# Side-chain swaps in a minibinder against an AraC effector-binding domain

A lysine in a proline-lysine-lysine-glycine-glutamate loop lends a distinctive charged edge to this site on an AraC effector-binding domain-containing protein from Bacillales. The binder is a 64-residue minibinder. Every complex described here is modeled, and every binding outcome is a prediction, not a measurement.

Target sequence: MNKRINKVFQVVGKKNKGLYSNLASEVPINAQGFMSRIDEIKNHLGVEVSLFEPKKGEDHKEGHYYVGVLVKGKMDEVPAGMEYIEISGEFVSTRGSMTVVSDLYTSLQKWSKEHGYHPTQESYFIEMYHPVEEGEEVEIYIPINSCIDNVTSKESQLVT

Starting binder: MSLKEKVKKLREINIEYKRALILMIEFWVLDKDEEEIEELLEEKEDEIEESADEFIERWLEARR

Each trial modifies the best design so far, called the reference, and is compared with it. Swaps are always in the binder, and target residues are identified as such.

## Trial 1: D33Y

In the D33Y variant, the predicted interaction with the target is weakened. The swap replaces an acidic loop residue with an aromatic one, but neither version docks reliably, so contacts cannot explain the result. The starting design remains the reference.

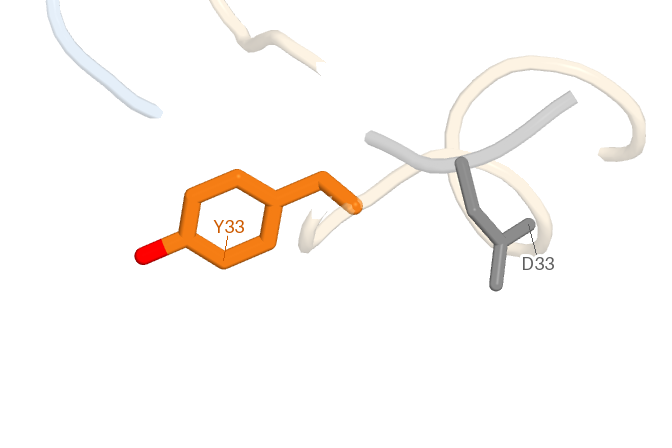
D33Y, with the old binder laid onto the new pose, the old side chain gray and the new one orange; target residues, blue in close-ups, are too distant to appear. In every panel, a dashed line is a polar contact in that particular model; the text counts only contacts that most of the models share.

## Trial 2: K18Q, R19K, I25T and L30A

With the reference as the baseline, combining K18Q, R19K, I25T and L30A raises predicted affinity. The binder now adopts a defined pose. Along helix 1, Q18 rests on target A24, K19 on target S102, and T25 on target Y20 and K55, while A30 has no consistent partner. This trial cannot apportion credit, and all four swaps carry forward.

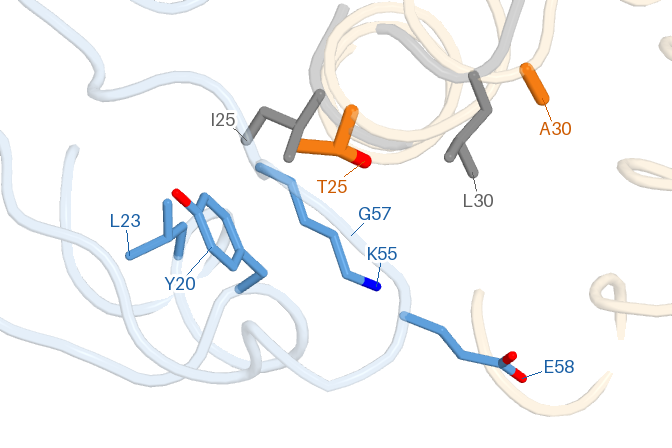
I25T and L30A with target Y20, L23, K55, G57 and E58.

## Trial 3: E16F, Y17D, F55W and R58K

Carrying E16F, Y17D, F55W and R58K, the binder forms a modeled interaction far weaker than that of the reference, and no reliable pose remains. In the reference, E16 in helix 1 hydrogen-bonds to target S102, and Y17 lies against target A24, P28 and M98. In helix 2, F55 meets target S25 and P28, and R58 hydrogen-bonds to that serine. Placing aspartate on a nonpolar patch is one plausible cost. The set is discarded.

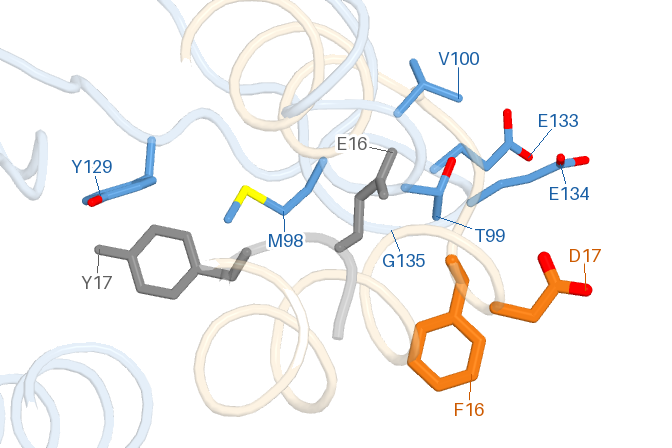
E16F and Y17D laid onto the earlier pose, near target M98, T99, V100 and Y129.

## Trial 4: V29Y

Predicted affinity is roughly retained with V29Y. Near the end of helix 1, valine only grazes target K55 and Q121, whereas tyrosine lies against target P54 and Q121. Elsewhere, Y17 gains a hydrogen bond to target E127, but E34 loses its salt bridge to target K110 and E26 approaches the like-charged target E58. These effects may cancel, and V29 stays.

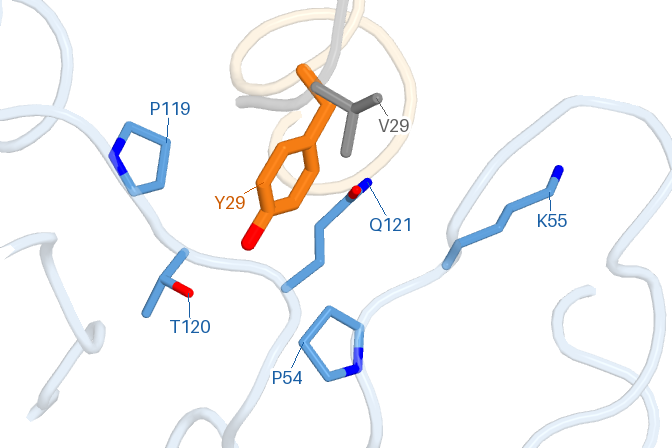
V29Y with target P54, K55, P119 and Q121.

## Trial 5: W28I

Calculations indicate that W28I favors complex formation. Tryptophan, late in helix 1, contacts target V92, L108, Q109, P119 and I142, while isoleucine here meets target Q121. Binder F55 and R58 both gain contact with target I29. The local contacts alone do not explain the gain, but a smaller side chain may let both helices seat better. W28I joins the reference.

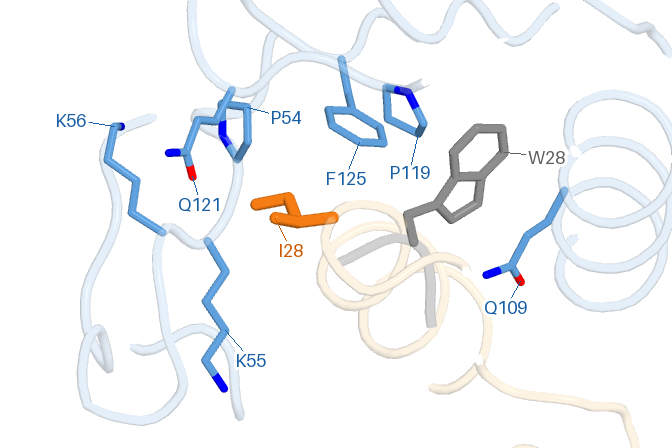
W28I with target Q109, P119, Q121 and F125.

## Trial 6: K19R, L21M, E34R and E54P

For the variant with K19R, L21M, E34R and E54P, computed affinity declines sharply. Positions 19 and 21 in helix 1 keep their partners. In helix 2, E34R trades a salt bridge with target K110 for contact with target T106, and E54P loses contact with target S25. Charge reversal near a lysine and proline within a helix are both plausible causes. None of the swaps is kept.

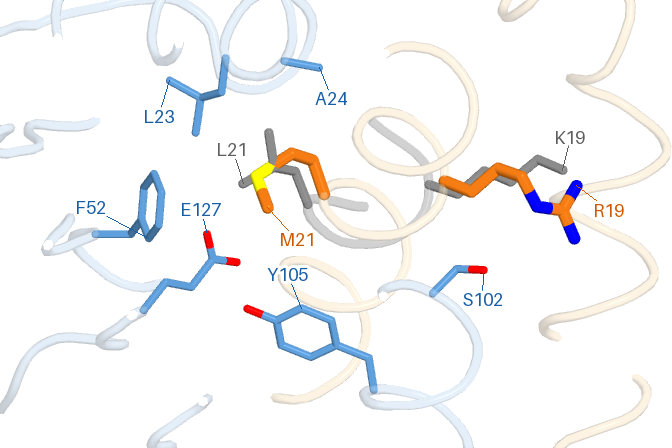
L21M and K19R with target L23, A24, F52 and S102.

## Trial 7: T25I

In the T25I variant, the predicted interaction is greatly weakened. Both side chains sit against target Y20 and K55, so the contacts do not reveal why. Threonine's smaller, more polar side chain may better suit this spot on helix 1. Because the swap reverses part of trial 2, it suggests that T25 contributes to that gain. T25 stays.

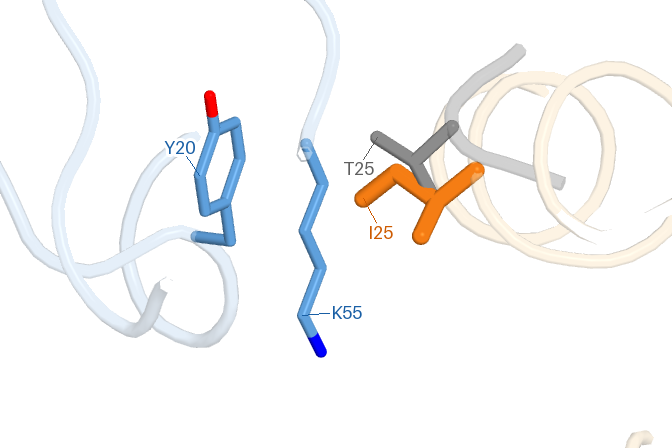
T25I with target Y20 and K55.

## Trial 8: Y17L

Relative to the reference, Y17L raises predicted affinity. Tyrosine touches target A24, P28 and M98 and hydrogen-bonds to target E127 and Y129; leucine keeps only the alanine contact. Some packing is lost elsewhere too, but E16 gains a hydrogen bond to the backbone of target V101, and the F27 backbone gains one to target Q109. Less bulk may let helix 1 settle toward these residues. Y17L carries forward.

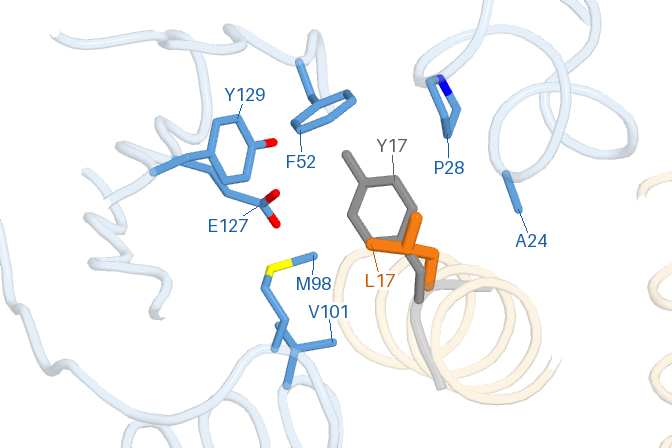
Y17L with target A24, P28, M98, E127 and Y129.

## Trial 9: Q18R, I28V, D31R and E34Q

Carrying Q18R, I28V, D31R and E34Q, the binder is predicted to interact far more weakly than the reference. R18 adds a hydrogen bond to target S25, but two salt bridges disappear: loop residue D31 with target K113, and E34 with target K110. I28, by now against target Q109, P119, F125 and I142, loses the glutamine contact on becoming valine. F27 also loses target contacts. Poorer charge pairing probably contributes, and the reference stands.

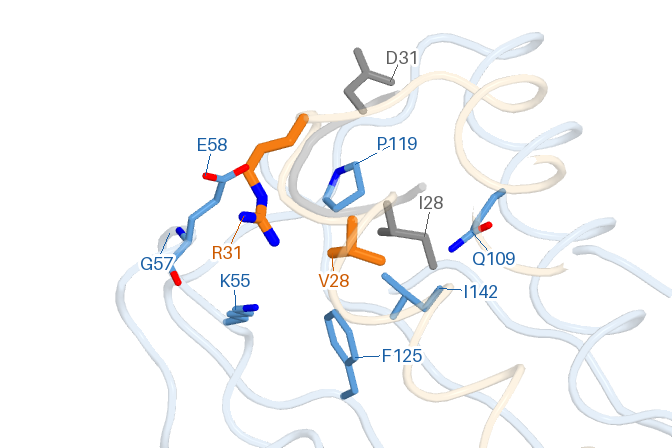
I28V and D31R with target K55, Q109, P119, F125 and I142.

## Trial 10: E16S, L21I, F27G and V29S

Predicted affinity is diminished with E16S, L21I, F27G and V29S, all in helix 1. S16 still hydrogen-bonds to the target backbone, and I21 meets target Y20 and L23, but S29 makes only glancing contacts. Glycine gives up the packing of F27 against target T106, Q109 and K110 and may also destabilize the helix. The set is dropped.

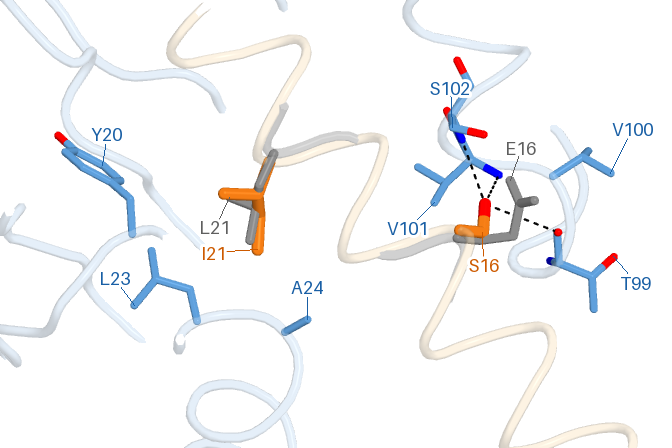
E16S and L21I with target Y20, L23, T99, V101 and S102.

## Trial 11: V29N and A30L

Calculations indicate that V29N and A30L together favor complex formation. At the end of helix 1, V29 touches target Q121 and A30 has no regular partner. N29 instead meets target P54, K55 and F125 and hydrogen-bonds to the lysine's backbone, while L30 lies along target K55, G57 and E58. E26 also gains a salt bridge to target K55. An amide for exposed backbone and a longer nonpolar side chain appear to suit this loop, although their effects are not separated. Both are kept.

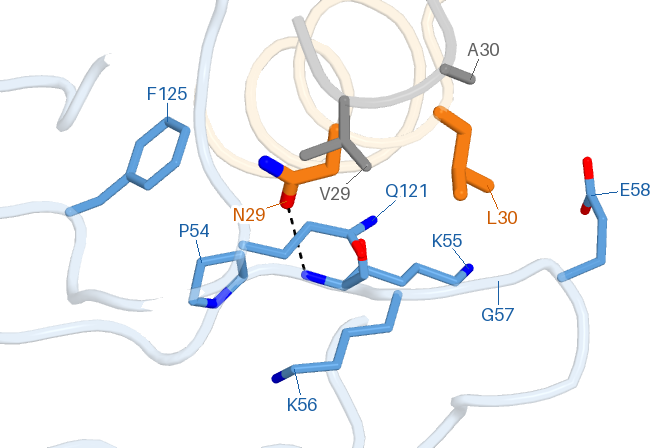
V29N and A30L with target P54, K55, G57, E58 and F125.

## Trial 12: K9F

For the K9F variant, modeled affinity declines. Early in helix 1, lysine merely brushes target E134, and phenylalanine does little more at target T99. The pose shifts, bringing I13 onto target M98 and T99 but separating A20 from target V101 and T25 from target Y20. That displacement may be the cost, and K9 stays.

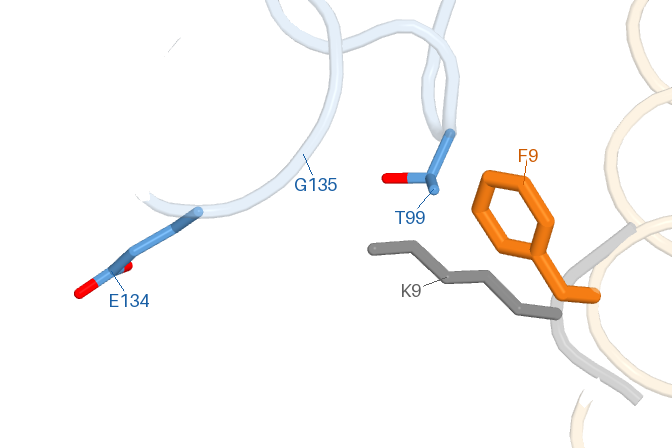
K9F with target T99, E134 and G135.

## Trial 13: E16S and L23I

With E16S and L23I, the predicted interaction is essentially preserved. Like glutamate, S16 hydrogen-bonds to the backbone of target V101 and S102, suggesting that either polar group suits the start of this target helix. Midway along helix 1, I23 retains leucine's contacts with target S102 and Y105. Neither swap is adopted.

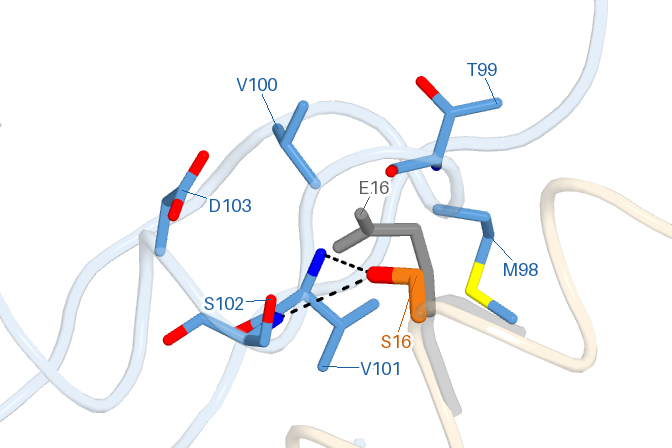
E16S with target T99, V100, V101 and S102.

## Trial 14: L23I

L23I alone keeps predicted affinity near baseline. Isoleucine holds on to target Y105 but loses target S102, amid small rearrangements elsewhere. Either aliphatic isomer seems adequate beside the aromatic ring, and the reference retains leucine.

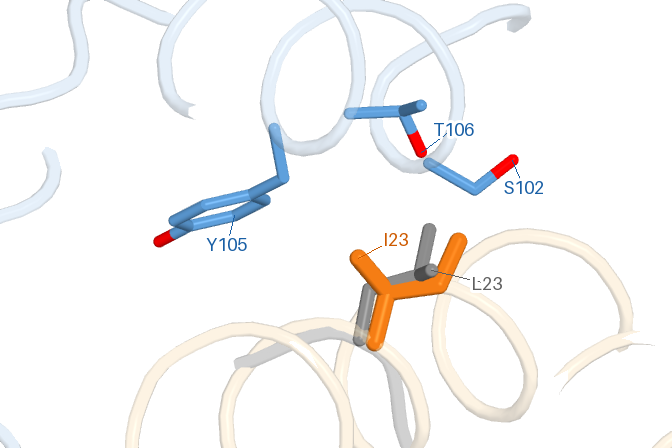
L23I with target S102, Y105 and T106.

## Trial 15: K19S, F27H, N29E and R58Q

Carrying K19S, F27H, N29E and R58Q, the binder forms a far weaker predicted interaction and no longer docks reliably. K19 and R58 make only marginal contacts in the reference, whereas F27 covers target T106 and Q109 and N29 hydrogen-bonds to the backbone of target K55. The swaps at 27 and 29 are thus the likelier causes, though neither is isolated. The set is rejected.

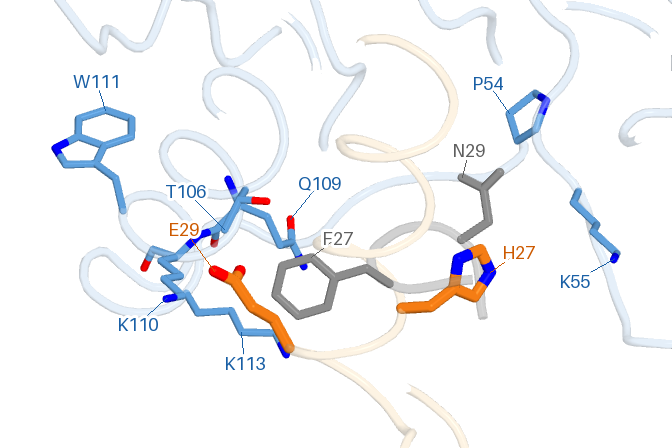
N29E and F27H laid onto the earlier pose, near target P54, K55, T106 and Q109.

## Trial 16: L21I

Computed affinity is about the same with L21I. The side chain keeps contact with target L23 while exchanging target A24 for target Y20, apparently an even trade, and L21 stays. Together with trial 13, this points to F27G or V29S as the liability in trial 10, although the reference has since changed.

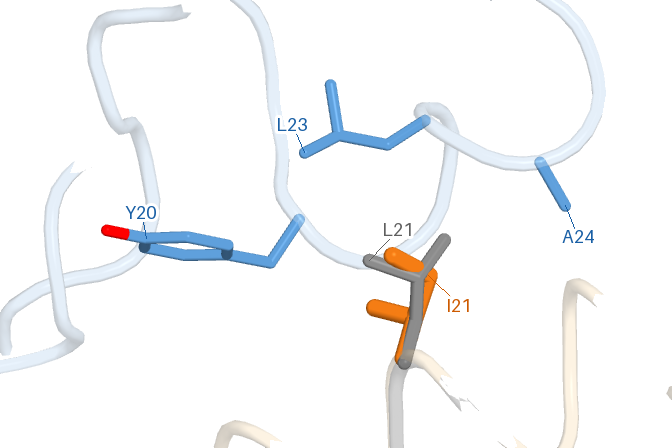
L21I with target Y20, L23 and A24.

## Trial 17: T25I and L30E

Calculations indicate that T25I with L30E strongly disfavors complex formation. Position 25 loses target Y20, and position 30 leaves the target's K55 loop to hydrogen-bond with target H118 and touch target P119. The salt bridge from E26 to target K55 also breaks. Since T25I alone is costly in trial 7, the share due to L30E is unknown. Neither is kept.

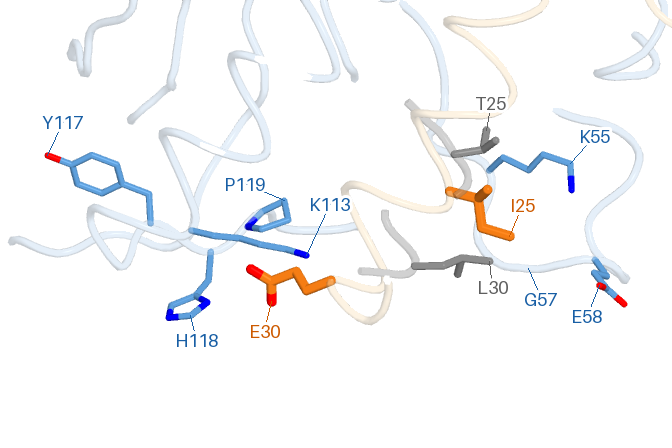
L30E and T25I, with the old binder laid onto the new pose, near target K55, E58, H118 and P119.

## Trial 18: E50R

For the E50R variant, predicted affinity holds roughly steady. Neither side chain at this helix 2 position consistently reaches the target, which probably explains why charge reversal matters so little. E50 stays.

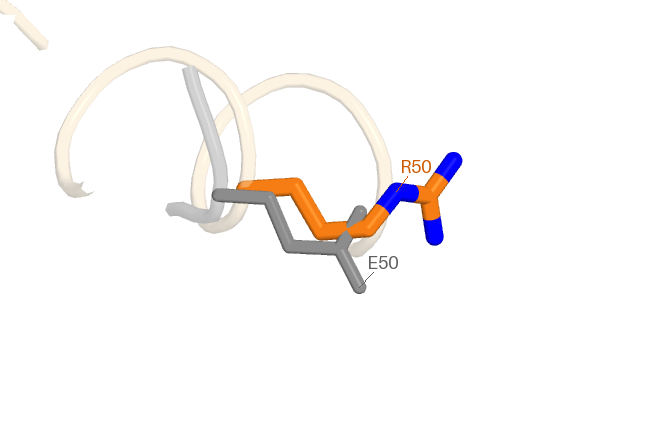
E50R, with no target residue near enough to draw.

## The resulting design

The best design is that of trial 11, with a confidently modeled interface and far better predicted binding than the start. It carries Y17L, K18Q, R19K, I25T, W28I and V29N, and position 30 has returned to its original leucine.

Final binder: MSLKEKVKKLREINIELQKALILMTEFINLDKDEEEIEELLEEKEDEIEESADEFIERWLEARR

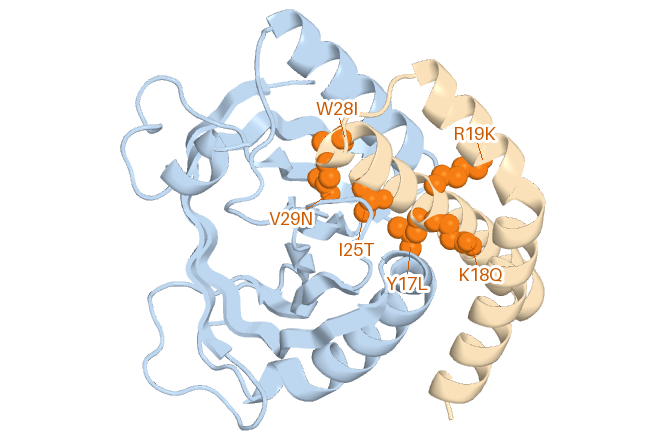
The final complex, with the target pale blue, the binder pale orange and side chains that differ from the start as orange spheres.

## What the target wants from a binder

The predictions favor an interface carried by helix 1, with moderately sized nonpolar side chains: leucine over tyrosine at 17, beside target M98, and isoleucine over tryptophan at 28, beside target P119, F125 and I142. Positions 21 and 23 accept leucine or isoleucine. Further packing comes from M24 on target F52 and F125, F27 on target T106 and Q109, and helix 2 residue F55 on target S25, P28 and I29, although none is tested alone.

The models also favor threonine at 25, a hydrogen-bonding side chain at 16, and the N29 and L30 pair against the target's K55 loop. Acidic residues at 26, 31 and 34 complement target K55, K113 and K110, respectively, while K32 pairs with target E58.

The predictions argue most directly against isoleucine at 25 and phenylalanine at 9. Less certainly, because the swaps come in groups, they discourage removing the acids at 31 and 34, replacing F27, or placing aspartate at 17 or proline within helix 2.